Biochemist: The target is a Planktothrix transposase, possibly just one domain of it: MPCSEDLIEKLMRRHNVPVLYPGEHGYITLAARLVVQELNQWLKDRGSVPDVEFQTVRSWFYKSFPSWVVAVLNQK

The starting design is a 73-residue minibinder: SEKKRKKIKEAIKYLIKFIERNIEKLEIKIKKLKKSKGNPKKYKYYSDQVMSLIRQIALGMGGLLFLIAALKN

Backbone model:
């Protein structure tokens, strides 16, 4: 079973949309929680990689997410 | 606007491919990590690469959630 299709499909089907972006941190925390939930379930099924902590993902998002998203939206 | 929505849809397609490519790389590095259990230097090397790929995948997933939300709003 293709592992990448399951992960992407779950993300695409999520209807938990932040109705308002209350600021960078509010969306970042929600996105990190959802990503950690799906990513850790996926990694657990593989059995050989330790779980990624919520605080770690939140830190990655906080440091990189706004710039990375802007870069993607401005990509030609 | 329709131009902005087209840009968002193109970015979503890019992120899906980005996530897929990084998952493929991750699967390869996980195999190498498992084979390196007898060699602490190689184990650390592949462990760092696995974590770096997990970071890229997580960032892609976060971006995808944002773009989907933007498209629906």
């Amino acid at each position: 079973m293709p592992c990448s299709e399951d992960l992407i499909e779950k993300l695409m089907r999520r209807h938990n949309v932040p109705v308002l972006y209350p600021g960078e941190h509010g969306y970042i925390t929600l996105a990190a929680r959802l990503v950690v939930q799906e990513l850790n379930q996926w990694l657990k099924d593989r059995g050989s990689v330790p779980d990624v902590e919520f605080q770690t993902v939140r830190s990655w998002f906080y440091k990189s997410f706004p710039s990375w998203v802007v870069a993607v939206l401005n990509q030609k | 606007s329709e131009k902005k929505r087209k840009k968002i849809k193109e970015a979503i397609k890019y992120l899906i491919k980005f996530i897929e490519r990084n998952i493929e790389k991750l699967e390869i590095k996980i195999k190498k990590l498992k084979k390196s259990k007898g060699n602490p230097k190689k184990y650390k090397y592949y462990s760092d690469q696995v974590m770096s790929l997990i970071r890229q995948i997580a960032l892609g997933m976060g971006g995808l959630l944002f773009l989907i939300a933007a498209l629906k709003n």

How does it sit?

Structural biologist: Two helices lie against a largely hydrophobic surface. The first touches target Ile8, Trp42, Trp68 and Val72, and its Glu27 forms a salt bridge with target Arg46. The second runs from target Trp60 to Leu11 and Tyr27. All structures and binding outcomes here are predictions, with no measurements behind them.

Biochemist: Is the L59M variant predicted to bind less well than the starting design?

Structural biologist: No, about as well. In helix 2, Leu59 touches target Phe61 and Ser64. Flexible methionine also reaches Trp60, Phe65 and Trp68, with a backbone hydrogen bond to the last. Binder Ile54 loses target Trp60, however, perhaps offsetting the gain. The start remains the incumbent, our best so far.

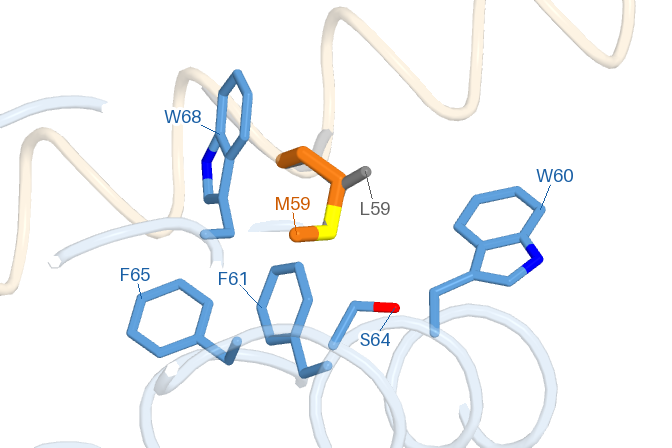
L59M beside target Trp60, Phe61 and Trp68, with the old side chain gray, the new orange and target residues blue. Each close-up shows one of several predicted models, with close polar atoms joined by dashes; a bond that most other predictions lack is treated as absent in the text.

Biochemist: Is predicted binding preserved, improved or reduced following K7R+R55K?

Structural biologist: Preserved. In helix 1, Lys7 grazes target Leu73, whereas arginine hydrogen-bonds to its backbone. In helix 2, lysine keeps Arg55's contact with target Trp60 but loses the hydrogen bond to Ser64. These changes may cancel, and neither mutation is kept.

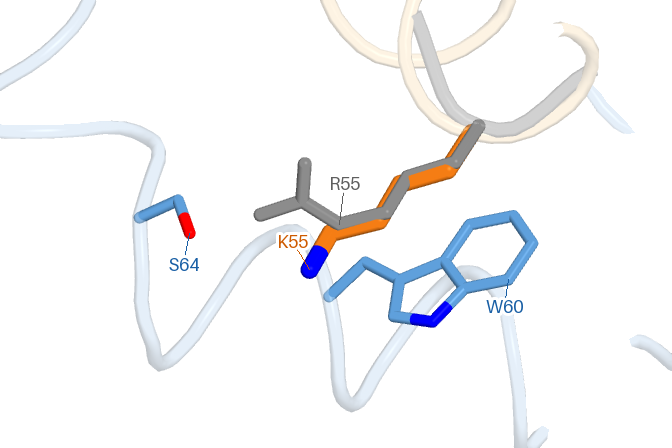
R55K beside target Trp60 and Ser64.

Biochemist: Is modelled binding impaired by I23L?

Structural biologist: Not at all; it's enhanced. Ile23, in helix 1, touches target Ser4 and Trp42. Leucine, branching farther from the backbone, adds Leu7, which suggests a better fit. Binder Ala69 also gains target Leu20, although binder Arg55 loses its hydrogen bond. This becomes the incumbent.

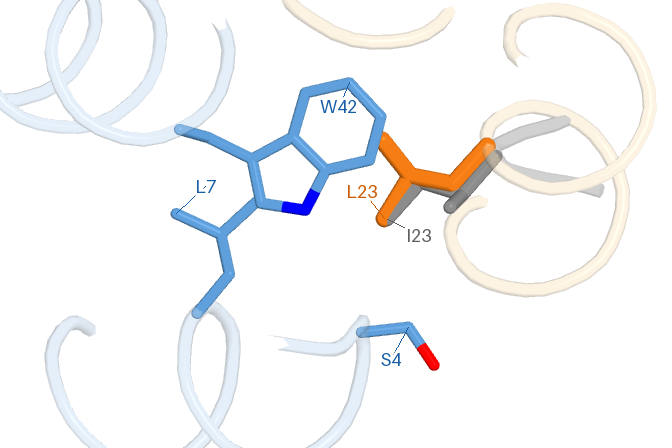
I23L among target Ser4, Leu7 and Trp42.

Biochemist: Is A11S+I30F expected to bind less well than the incumbent?

Structural biologist: Yes, much less well. Both lie in helix 1. Ala11 brushes target Val72 and Leu73, while serine makes no lasting contact. Phenylalanine rests against target Leu43 and Ser48, which Ile30 only skims, but binder Tyr14 loses target Val72. Either the polarity or the bulk could unsettle the helix.

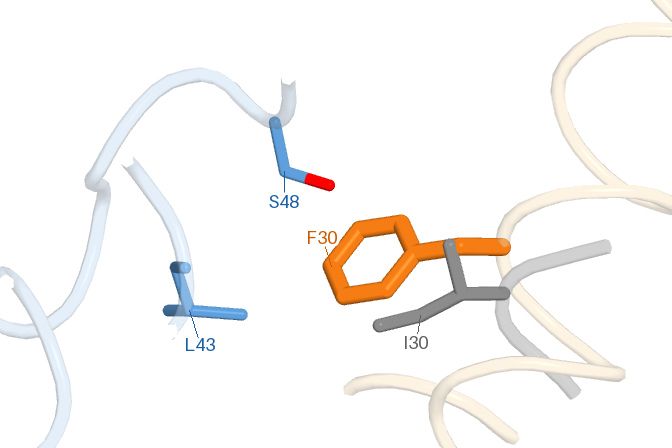
I30F beside target Leu43 and Ser48.

Biochemist: What happens to predicted binding with K7R alone?

Structural biologist: It's reduced. In this incumbent, Lys7 lies against target Leu73. Arginine scarcely reaches it, and binder Tyr14 and Leu15 both lose target Val72. The earlier hydrogen bond is absent, so arginine's effect may depend on the surrounding sequence.

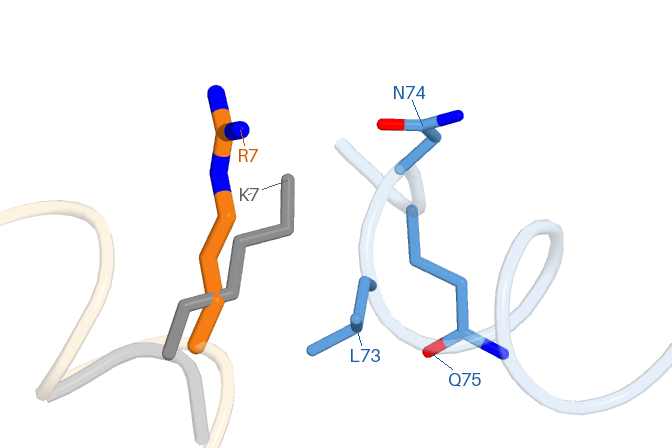
K7R near target Leu73, Asn74 and Gln75.

Biochemist: Does L15W+E27R impair computed binding?

Structural biologist: Yes, severely, and no reliable pose emerges. In the incumbent's first helix, Leu15 nestles against target Trp68 and Val72, and Glu27 pairs with target Arg46. Tryptophan might crowd the first site, and arginine might be repelled at the second, but this step can't separate them.

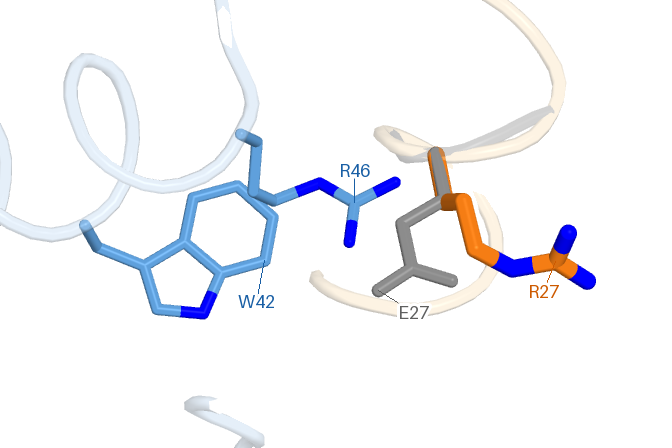
E27R, laid onto the earlier design's pose, near target Trp42 and Arg46.

Biochemist: Is R55K+G63E predicted to bind less well than the incumbent?

Structural biologist: Yes, less well. Lysine preserves Arg55's contact with target Trp60. Gly63, in helix 2, lightly touches target Phe65, Trp68 and Val69. Glutamate presses against Trp68, which binder Leu15 loses. Charge in this greasy patch is a plausible cause, though it isn't isolated here.

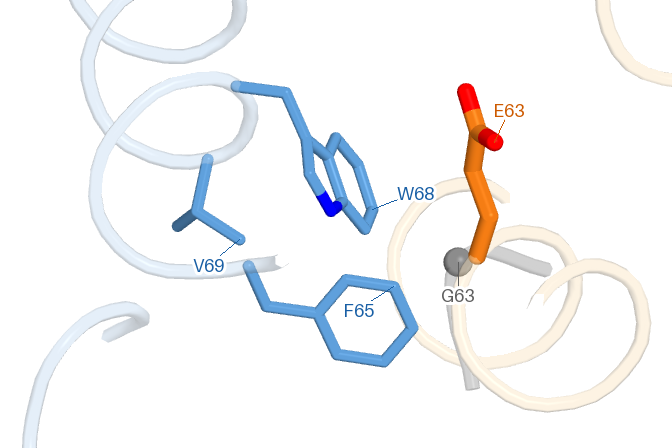
G63E beside target Phe65, Trp68 and Val69.

Biochemist: Is modelled binding preserved, improved or reduced following E27K+L59Y?

Structural biologist: Greatly reduced, with no trustworthy placement of the binder. Lysine puts a positive charge where Glu27 pairs with target Arg46. Leu59 now sits among target Phe61, Phe65 and Trp68, where a rigid tyrosine ring may not fit. Either could be responsible.

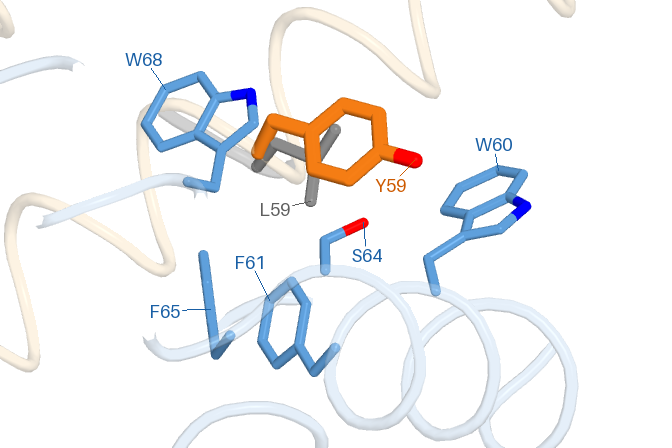
L59Y, laid onto the earlier design's pose, among target Phe61, Phe65 and Trp68.

Biochemist: Is predicted binding impaired by G63D?

Structural biologist: Yes, heavily. Aspartate contacts target Val69, which glycine only brushes, while binder Tyr14 and Leu15 lose target Val72. A carboxylate is costly to strip of water, and this hydrophobic patch probably offers little in return.

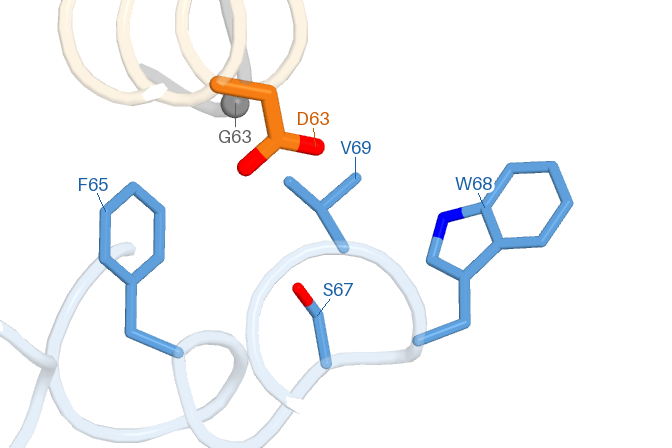
G63D beside target Phe65, Trp68 and Val69.

Biochemist: Should we expect M61K to bind less well than the incumbent?

Structural biologist: Yes, far less well. Met61, in helix 2, fits against target Leu7, Leu11 and Val35. Lysine keeps Val35 and forms a salt bridge with Glu38, but leaves both leucines. Binder Ile16 and Ile19 also lose target Ile8. The ion pair apparently can't repay the lost hydrophobic packing.

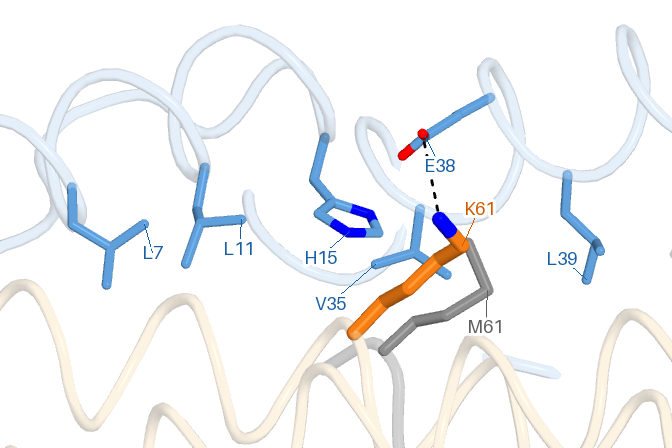
M61K among target Leu7, Leu11, Val35 and Glu38.

Biochemist: How does computed binding fare following L65R+L67Y?

Structural biologist: It falls sharply, and the pose becomes uncertain. In the incumbent's second helix, Leu65 meets target Leu11, His15, Ala31 and Leu34, while Leu67 meets target Val69 and Leu73. These mostly nonpolar sites may resist arginine's charge, tyrosine's bulk or both.

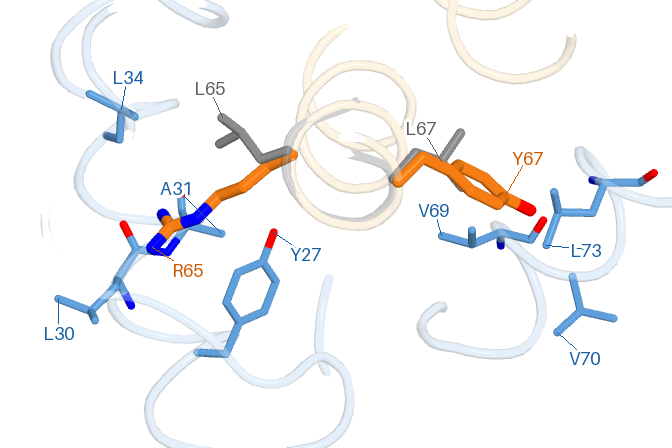
L65R+L67Y, laid onto the earlier design's pose, near target Ala31, Leu34, Val69 and Leu73.

Biochemist: Does I12T+G63T impair predicted binding?

Structural biologist: No, it's preserved. Position 12, in helix 1, has no stable target contact with either residue. Thr63 settles against target Val69, and binder Arg55 regains its hydrogen bond, though binder Leu15 loses target Trp68. Position 63 seems to tolerate a small neutral side chain. The incumbent stays.

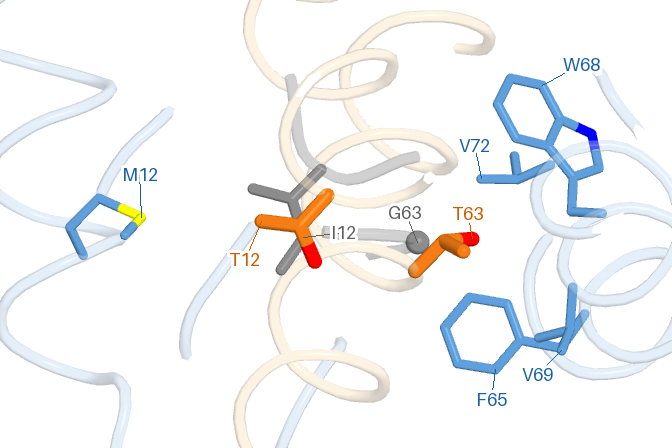
I12T+G63T with target Met12, Trp68, Val69 and Val72.

Biochemist: Is I16Q+L23Q modelled to bind less well than the incumbent?

Structural biologist: No, it's predicted to bind better. In helix 1, Gln16 keeps Ile16's contact with target Ile8. Gln23 keeps target Trp42 and trades Leu23's Ser4 and Leu7 contacts for Cys3, while binder Ile30 regains target Val49. Glutamine can pack through its methylenes and leave its amide in water, but the contacts don't clearly explain the gain. Both mutations carry forward, with neither credited alone.

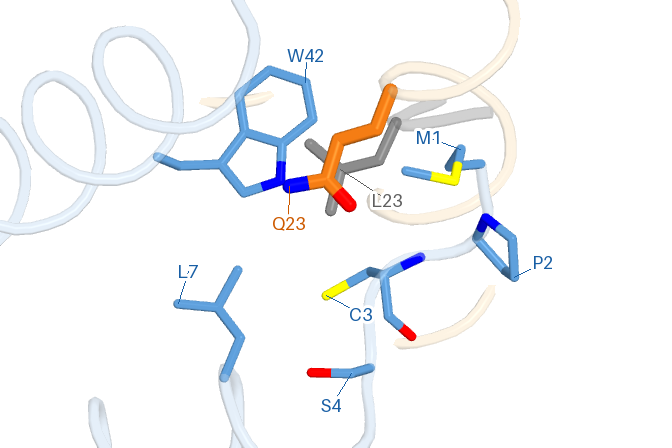
L23Q near target Cys3, Ser4, Leu7 and Trp42.

Biochemist: Is predicted binding preserved, improved or reduced following M51Q+G60A?

Structural biologist: Reduced, by a wide margin. Both are in helix 2. Met51 leans on target Trp60 and Gly60 skims target Trp68, but neither replacement holds a contact. Binder Leu59 also loses target Phe65. Uncovering the tryptophan may be costly, or the added methyl may nudge the helix.

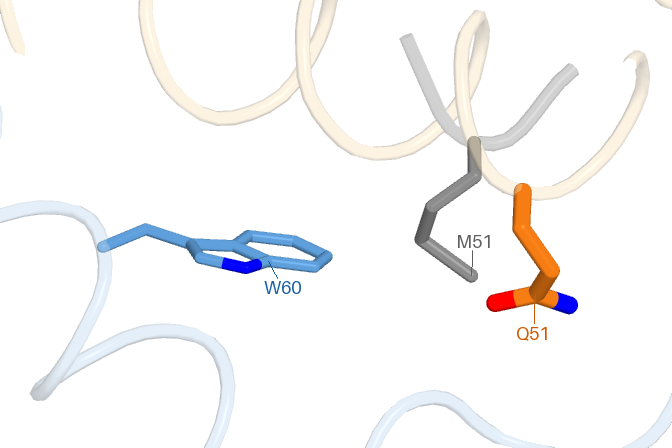
M51Q beside target Trp60.

Biochemist: Is expected binding impaired by F66H+K72E?

Structural biologist: Yes, greatly. Phe66, in helix 2, lies among target Pro22, Tyr27, Phe65 and Val69, with a backbone hydrogen bond to Tyr27. The smaller, more polar histidine loses that bond and Pro22. Position 72 makes no persistent contact before or after, so I suspect histidine, though the charge reversal could contribute.

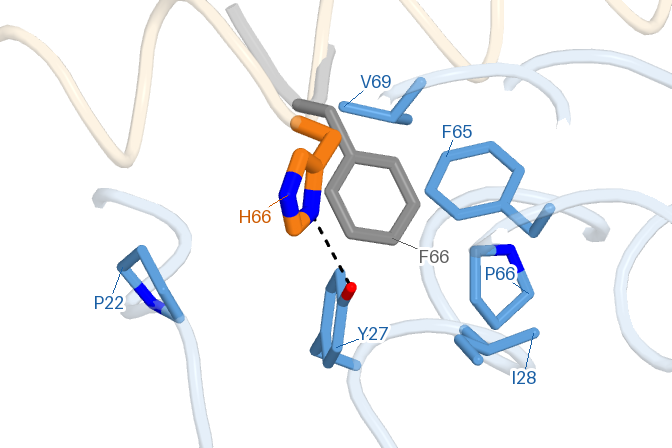
F66H among target Pro22, Tyr27, Phe65 and Val69.

Biochemist: Is L65Q predicted to bind less well than the incumbent?

Structural biologist: Yes, far less well. Leu65 fits against target Leu11, Ala31 and Leu34. Glutamine loses Leu11 and only grazes the others. The binder shifts, and its Phe18 leaves target Trp68. This suggests that even uncharged polarity suits the site poorly.

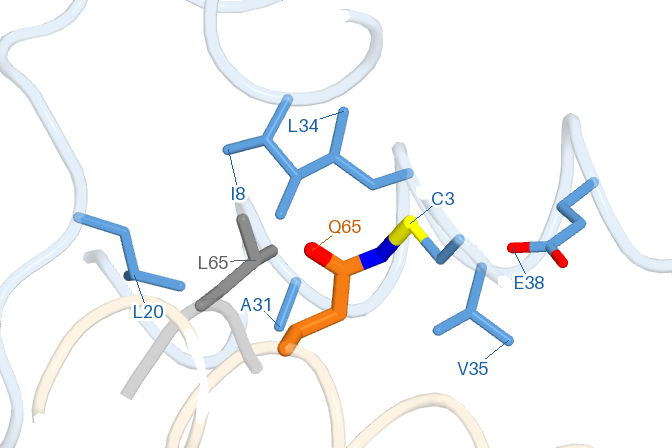
L65Q near target Leu20, Ala31 and Leu34.

Biochemist: Which design is best overall?

Structural biologist: The one from the I16Q+L23Q step, which differs from the start by I16Q+I23Q. It has a confidently modelled interface and is predicted to bind far better than the start: SEKKRKKIKEAIKYLQKFIERNQEKLEIKIKKLKKSKGNPKKYKYYSDQVMSLIRQIALGMGGLLFLIAALKN

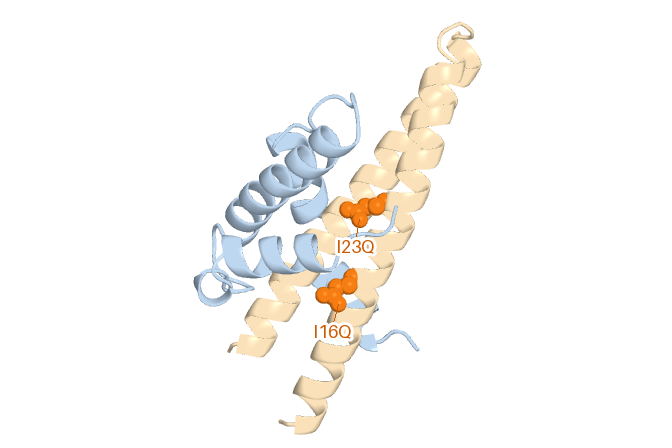
The whole final complex, with the target pale blue, the binder pale orange and side chains that differ from the start as orange spheres.

Biochemist: What does this target want from a binder?

Structural biologist: The predictions favor a hydrophobic face on helix 2. The clearest cases are binder Met61 against target Val35 and binder Leu65 against target Leu11, Ala31 and Leu34. Paired mutations more tentatively support Met51 covering target Trp60, leucine or methionine at 59 among the aromatics, Phe66 beside target Tyr27, and Leu67 against target Val69.

On helix 1, they favor keeping Lys7, holding Tyr14 and Leu15 against target Val72, and leaving Glu27 opposite target Arg46, though Glu27 never changes alone. Glutamines at 16 and 23 do well together. Position 63 fares best with glycine or a small neutral residue. Avoid acids there, lysine at 61 and polar residues at 65, and be wary of new contacts that displace existing hydrophobic ones.